The starting design is an antibody Fv that has no reliably modelled position on its target, a DUF1905 domain-containing protein from Archaeoglobus fulgidus. All structures and binding outcomes here are computed, and none is measured.

Target sequence: MKIVKPGRIWYKRTKKGELIPEKLLVDLPRTLSGKYSSVHAEIVYHGGSLLREGTVWNEKTAEVYIPVSIAKEMPGDEVEAEIQANGGELKVRFVVR

Starting design: VH: QVQLQQPGTELVNPGASLKMSCKTSGYSFTDDYIHWVKQTPGQGLEWIGAIFLSNGKTSYSQKFKGKATLTTDTSSSTAYMQLSSLTSEDSAVYYCARSIFAVMRYWGQGTSVTVSS VL: QIVLTQSPSSLAVSVGEKVTLSCKSSQSLLDDDGTLNFLAWYQQKSGRSPKLLLHWGSLRNSGVPDRFTGSGSGTDFTLTISSVKAEDLAVYYCQQSYSDVDTFGGGTKLEIK

Here is the predicted structure of the unmutated complex.
């Protein structure tokens, strides 16, 4: 089963209040809530893609840290998340544009 | 592409005030500072302060509190720095720079300020 | 205020030599969760605006040649130029953005023999 939802960028703040991209997030549909603790994520951006292991926090939100090497290539905050679950595995493909 | 436009040269009298501009274009959607940096000829870079374009929040180096005042005009995407009570020690090149994700990625070409009699 | 100390203050090298420039901070620039060092490196050629080389300690800005590498964490940072070219003649500055007030190092002037 494949579900497409809006994702979002979570930012950390510097002491001056500047935003730095930190994580990609998507809220899981209720049918998947509480069933997973980890996620196999793919981050797709204009410079390429990469695979990362992420977590599910509060049983509801799949998240993956953005490597610092690609954070500079996050030109917008439009994130599409494609969620796939096949029993034991949760996969999310984050497309950032 | 983000660009910052500064006037090239300002000639001013001692004791006067000077307000210089830094006009930005090629907007990034992130909420960012415009930074101001002083460079005296033959010397290093000195950070003066920074201002958020969107809300006018400022941060200043202690050395420049009372000397420099940073403002913005969001309708024209322009940041300003005013220097007060000019002396010969204020003769320098003044750069503006826009940070993206906490990094000064884009720099203006600088305004050369000469304070003379 | 965080003080950045750059060394050497100047040096002269031949084309093709390896160059190592130091930047030492009076306090750690590693953020509280240990993921980012808030240190950047800039190159400034005579009569020009500074140009971003590296940010967050070691990440190369777009278009910066591979011969420029950054290393270090916390208080001790290094900029390495693996094989200097004539166009690398410049002053190199480090800069911290960890605190609510930014500071620059004093710079290292690189000359080509």

HC and LC mark the antibody's heavy and light chains, each numbered sequentially, and residues without a chain label belong to the target. Each round makes its swaps in the parent sequence, the best design up to that point.

## Round 1: LC 59 and 102

LC L59->F with LC D102->S gives a poorer predicted binder. CDR-L2 gains an aromatic ring and CDR-L3 loses a negative charge, but neither design docks convincingly, so contacts cannot explain the drop.

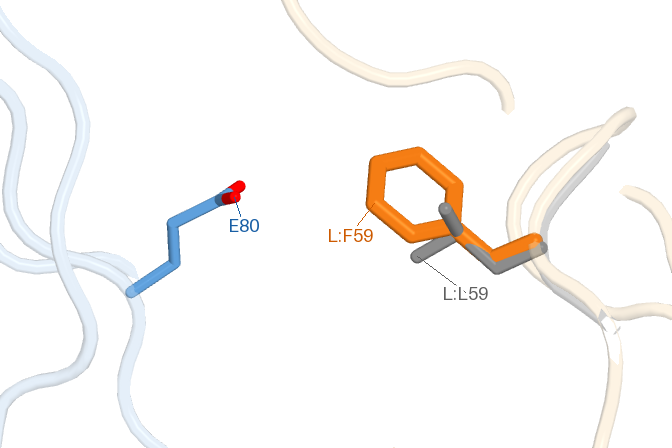
LC L59->F near target E80, with the old binder laid onto the new pose (old side chain gray, new one orange, target residues blue). Throughout, dashed lines are the polar contacts of just the one model drawn; only those that persist from model to model count as bonds in the text.

## Round 2: LC 55 and 61

With LC H55->W and LC N61->W, predicted binding is essentially unchanged. Two large rings, in the framework and CDR-L2, add plenty of nonpolar surface without settling the pose. The parent sequence stays as it is.

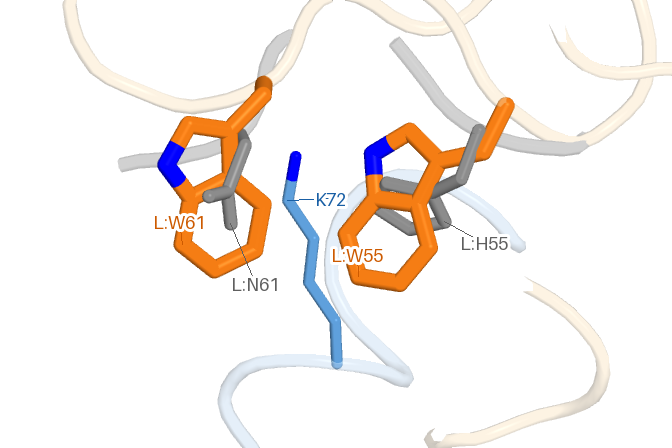
LC H55->W and LC N61->W with target K72.

## Round 3: HC 101

HC F101->Y is predicted to be tolerated, with no clear gain. This CDR-H3 residue now has a definable place: its ring rests on P21, and it hydrogen-bonds to the backbone of M74. These contacts bring no evident advantage, and the swap is not kept.

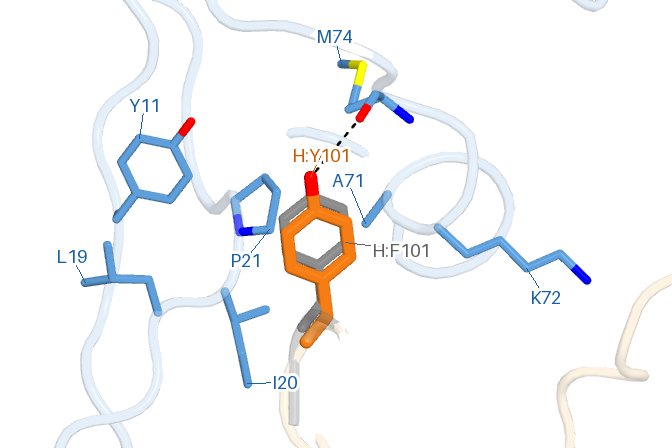
HC F101->Y among target Y11, P21, K72, M74 and their neighbors.

## Round 4: LC 36, 59 and 98

Together, LC L36->F, LC L59->F and LC Y98->L are predicted to be damaging. They add rings to CDR-L1 and CDR-L2 and remove one from CDR-L3. The docking is uncertain before and after, so the cause stays open.

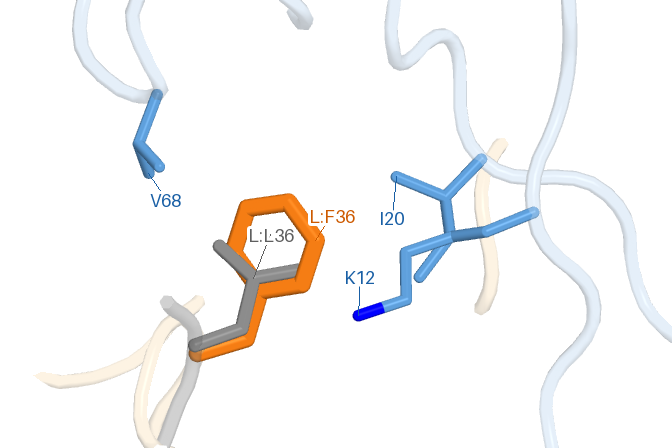
LC L36->F with target K12, I20 and V68.

## Round 5: HC 33 and 59, LC 102

After HC Y33->E, HC S59->D and LC D102->Q, predicted binding is reduced. The heavy chain loses a ring and gains two acids, while the light chain loses an acid. There is no trustworthy pose in which to interpret this redistribution of charge.

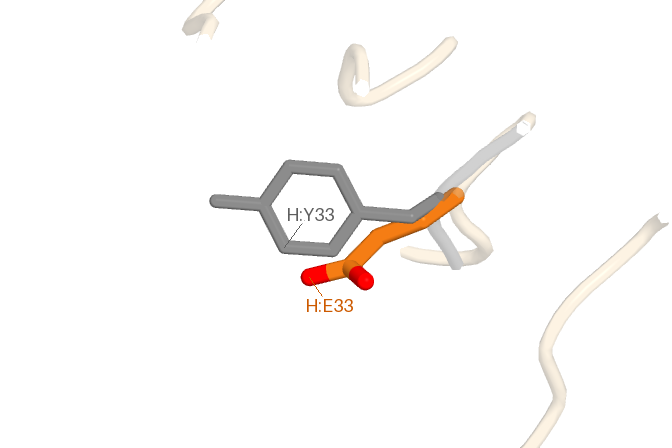
HC Y33->E, with the old binder laid onto the new pose and no target residue near enough to draw.

## Round 6: LC 36

LC L36->I makes a better predicted binder and enters the parent sequence. The previously unplaced Fv now settles, with this CDR-L1 isoleucine against I20 and V68. Isoleucine is the same size as leucine but branches closer to the backbone, so the gain probably comes from a shape better suited to that small hydrophobic patch.

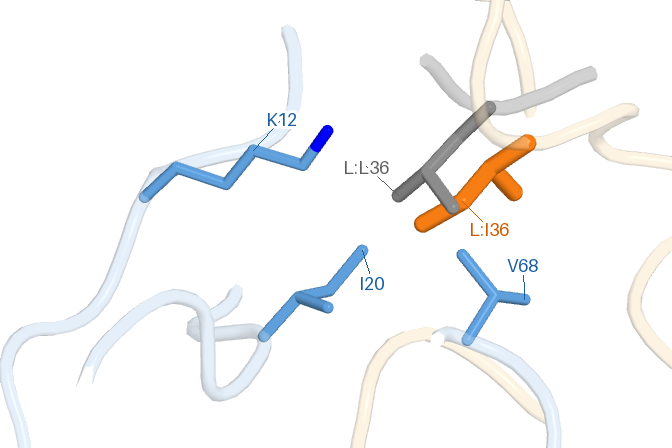
LC L36->I beside target K12, I20 and V68.

## Round 7: HC 53

HC L53->P reduces predicted binding. The leucine has no consistent contact with the target, yet the pose becomes uncertain once it is replaced. Proline restricts the backbone and lacks an amide hydrogen, so it may act indirectly by distorting CDR-H2.

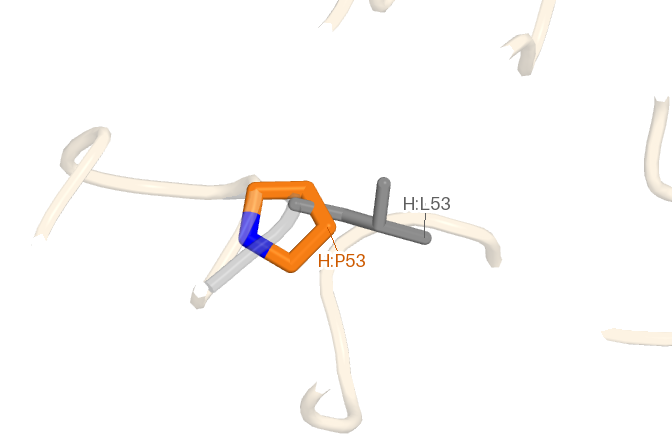
HC L53->P, with the variant laid onto the earlier pose and no target residue near enough to draw.

## Round 8: HC 101, LC 38

With HC F101->Y and LC F38->L, predicted binding is greatly improved, and both swaps are carried forward. HC F101 lies against P21 and K72. The tyrosine keeps those partners, adds Y11 and M74, and hydrogen-bonds to the M74 backbone, plausibly through its new hydroxyl. At LC 38, the smaller leucine stays on T14 but lets go of I20.

Elsewhere, HC S59 meets K16 and LC L59 meets K72, while LC S99 loses a backbone hydrogen bond to K16 and LC D102 comes near the like-charged E18. The tyrosine alone makes little difference in round 3, so the gain may come from LC L38, or from the tyrosine working with the reshaped CDR-L1.

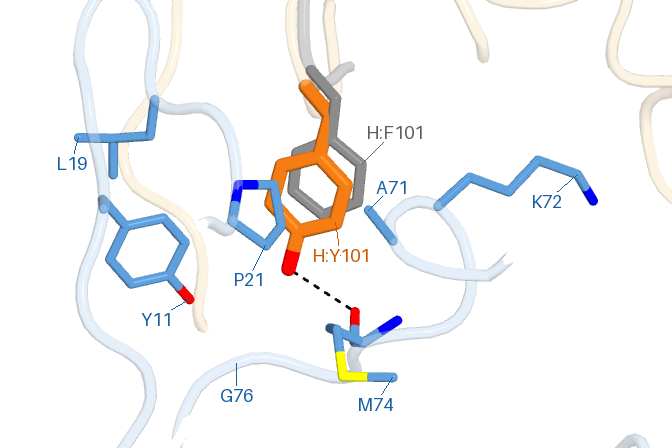
HC F101->Y with target Y11, P21, K72, M74 and nearby residues.

## Round 9: HC 32, LC 36 and 98

HC D32->Y, LC I36->Q and LC Y98->E yield a much poorer predicted binder. In the parent sequence, HC D32 grazes L19, LC I36 covers I20 and V68, and LC Y98 leans on K15. The variant has no dependable pose. A polar amide on the hydrophobic patch is a reasonable suspect, though the three effects cannot be separated.

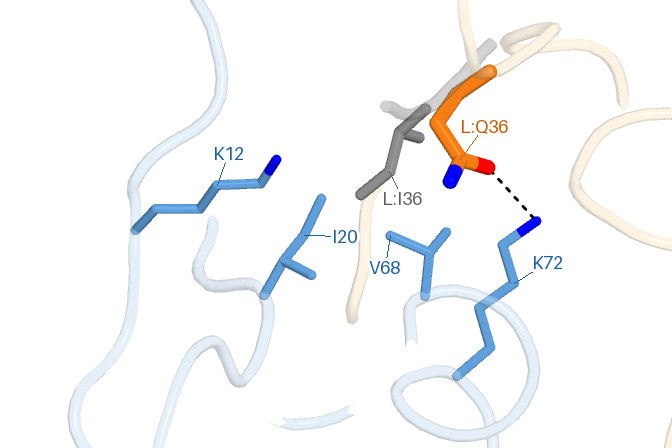
LC I36->Q with target K12, I20, V68 and K72.

## Round 10: LC 98

LC Y98->Q leaves predicted binding about the same and is not adopted. The tyrosine packs against K15, whereas glutamine only brushes it. The ring's contact therefore seems to contribute little.

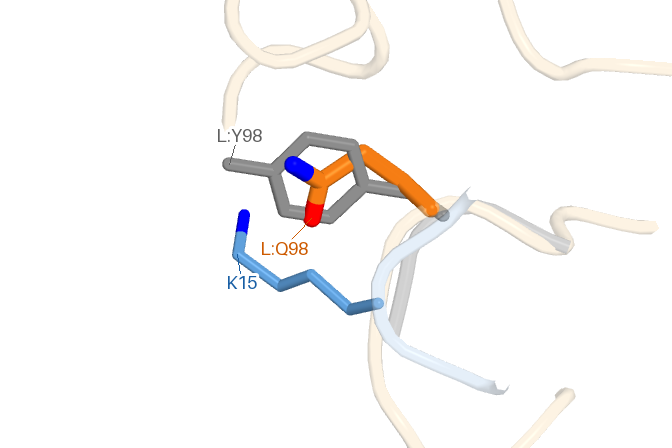
LC Y98->Q next to target K15.

## Round 11: HC 101, LC 35 and 38

The combination of HC Y101->F, LC T35->S and LC L38->Y is predicted to be severely damaging. Without its hydroxyl, HC 101 still touches P21, K72 and M74, but loses Y11 and the backbone hydrogen bond. LC S35 preserves the threonine's hydrogen bond to K12, and LC Y38 reaches I20 as well as T14. This roughly reverses round 8, which probably accounts for the loss.

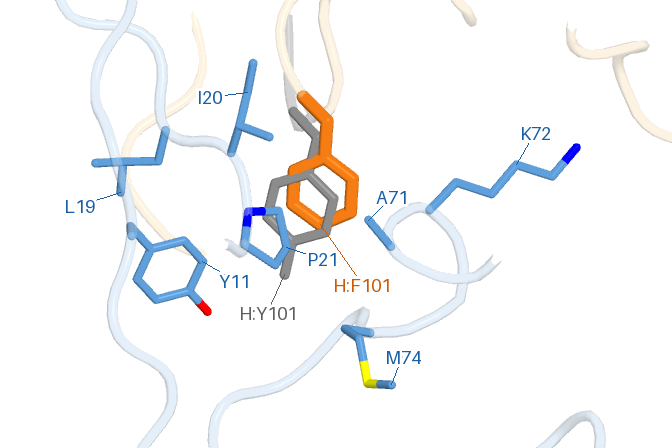
HC Y101->F among target Y11, P21, K72, M74 and their neighbors.

## Round 12: LC 32 and 38

On making LC D32->E and LC L38->M, predicted binding is sharply reduced. Glutamate keeps the charge but loses aspartate's salt bridge to K15, suggesting that length matters there. Methionine extends beyond T14 to I20. The LC S99 bond to K16 returns, while HC Y101 loses Y11 and LC L59 loses K72.

Phenylalanine, tyrosine and methionine at LC 38 all reach I20, and all occur in poorer predicted binders than the leucine design. They may seat the Fv less well, although none of these comparisons isolates the position.

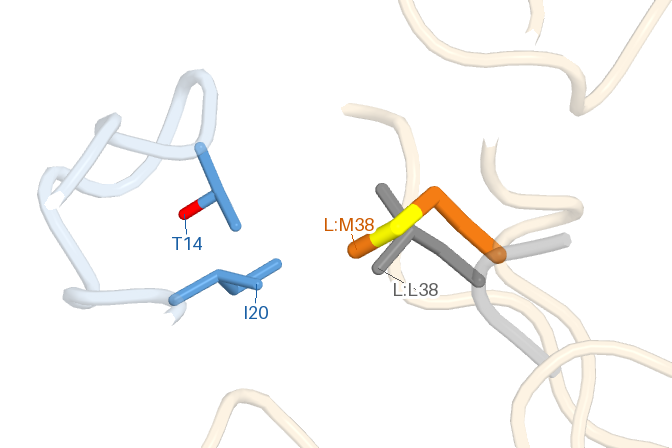
LC L38->M with target T14 and I20.

## Round 13: HC 29 and 99

HC F29->N with HC S99->R is a far poorer predicted binder. The phenylalanine rests against D77 and the serine hydrogen-bonds to E18, but the variant cannot be placed reliably. Arginine might look like a natural partner for E18, yet it may be too long for a site that serine already reaches. Losing the ring could also disturb CDR-H1.

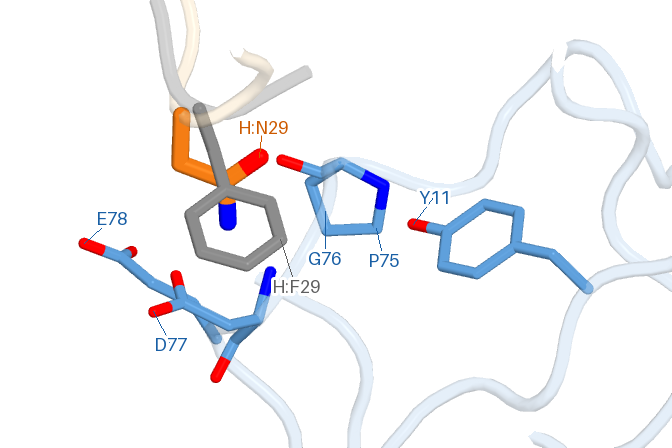
HC F29->N near target Y11 and P75 to E78, with the variant laid onto the earlier pose.

## Round 14: HC 29, LC 56

HC F29->E and LC W56->M together are predicted to be highly damaging. The pose is lost, and either swap could be responsible. Glutamate puts a negative charge where the ring meets the acidic D77, and flexible methionine lacks the broad face that tryptophan lays across I20, V68 and A71.

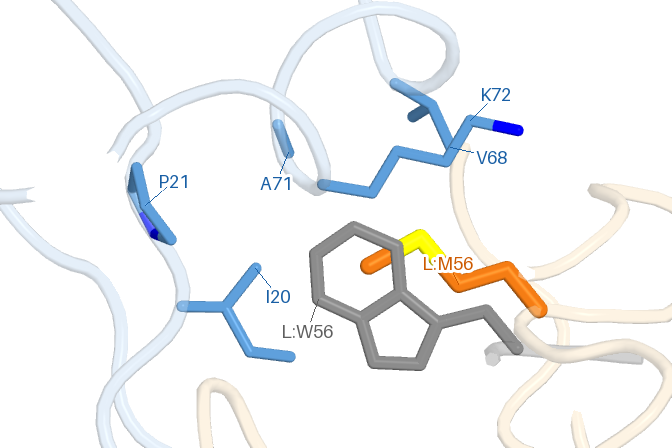
LC W56->M with target I20, P21, V68, A71 and K72.

## Round 15: HC 29, LC 98 and 102

With HC F29->L, LC Y98->E and LC D102->F, predicted binding is much reduced. The docking again becomes uncertain. Both rings, one against D77 and one against K15, are gone, as is the acid that forms a salt bridge with K16. That bridge may be worth more than any relief of repulsion between LC D102 and E18, but it is not tested alone.

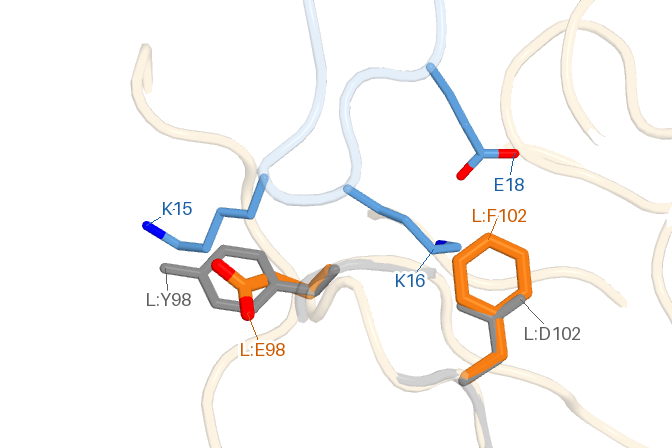
LC Y98->E and LC D102->F near target K15, K16 and E18, with the variant laid onto the earlier pose.

## Round 16: LC 59

LC L59->W produces a much poorer predicted binder. Tryptophan touches the same V68, S69 and K72 as leucine, and the differences appear in the heavy chain. HC F29 gains P75, while HC Y101 loses both K72 and its hydrogen bond to the M74 backbone. The extra bulk seems to shift the interface enough to unseat the tyrosine.

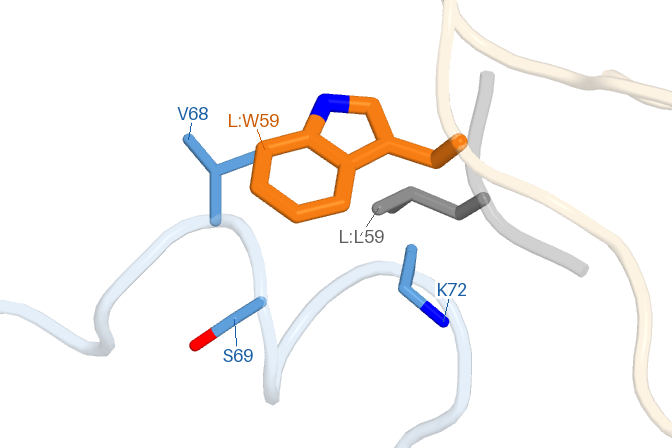
LC L59->W with target V68, S69 and K72.

## Round 17: HC 100, LC 61 and 98

HC I100->F, LC N61->D and LC Y98->Q are jointly predicted to be advantageous, and all three join the parent sequence. Neither HC I100 nor LC N61 has a lasting target contact. Now the phenylalanine grazes K72 and M74, and the aspartate just reaches K72, where its charge is complementary. Glutamine again loosens the contact with K15. Since that swap is neutral alone, the gain probably involves one or both of the others, though such light contacts explain it only partly.

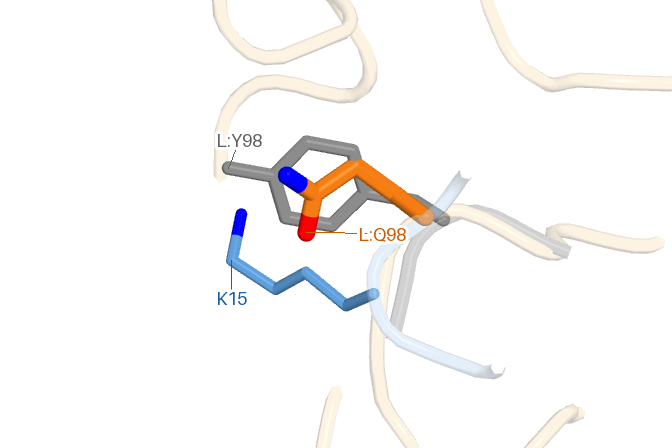
LC Y98->Q beside target K15.

## Round 18: HC 102

HC A102->I is predicted to be very damaging. Alanine's methyl group sits against E18, and with isoleucine the Fv no longer has a clear placement. There is probably too little room for a branched hydrophobic side chain beside this glutamate, which also hydrogen-bonds to HC S99.

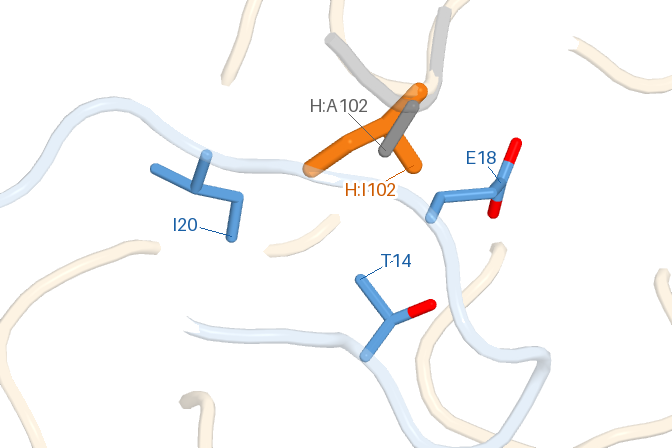
HC A102->I with target T14, E18 and I20.

## What the predictions favor

The best design comes from round 17. It carries HC I100->F and HC F101->Y, with LC L36->I, LC F38->L, LC N61->D and LC Y98->Q. It is a far better predicted binder than the start, though its interface is modelled with only moderate confidence.

Final design: VH: QVQLQQPGTELVNPGASLKMSCKTSGYSFTDDYIHWVKQTPGQGLEWIGAIFLSNGKTSYSQKFKGKATLTTDTSSSTAYMQLSSLTSEDSAVYYCARSFYAVMRYWGQGTSVTVSS VL: QIVLTQSPSSLAVSVGEKVTLSCKSSQSLLDDDGTINLLAWYQQKSGRSPKLLLHWGSLRDSGVPDRFTGSGSGTDFTLTISSVKAEDLAVYYCQQSQSDVDTFGGGTKLEIK

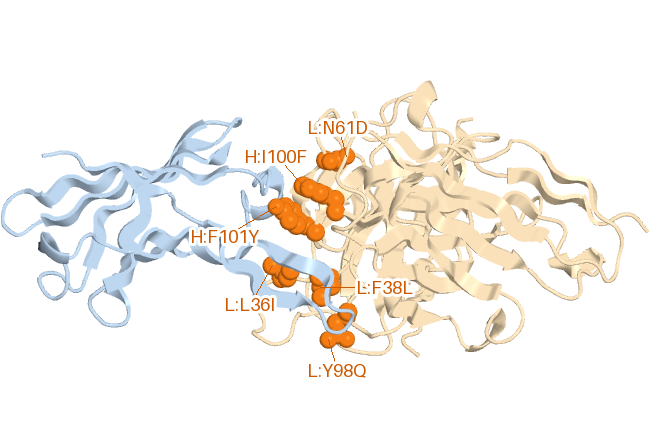
The final complex, with the target pale blue, the binder pale orange and side chains that differ from the start as orange spheres.

Along the target's hairpin from Y11 to E22, the predictions favor short acidic side chains facing the lysines. LC D31 and LC D33 pair with K12, LC D32 with K15, and LC D102 with K16. LC T35 adds a hydrogen bond to K12, and HC Y33 one to the K16 backbone. E18 appears to suit small neighbors, HC S99 and HC A102.

On the adjoining surface of I20, P21 and V68 to M74, they favor closely fitted nonpolar groups: isoleucine at LC 36, tryptophan at LC 56 and leucine at LC 59. Tyrosine at HC 101 supplies both a ring and a hydrogen bond to the M74 backbone, and fares best alongside a compact leucine at LC 38, against T14. A ring at HC 100 and an acid at LC 61 may help around K72, while LC 98 accepts tyrosine or glutamine.

The clearest things to avoid, each shown by a single swap, are bulky replacements at HC 102 or LC 59 and proline at HC 53. With less certainty, the combined swaps argue against a polar LC 36, a longer side chain at LC 32, LC 38 or HC 99, and giving up the rings at HC 29 and LC 56.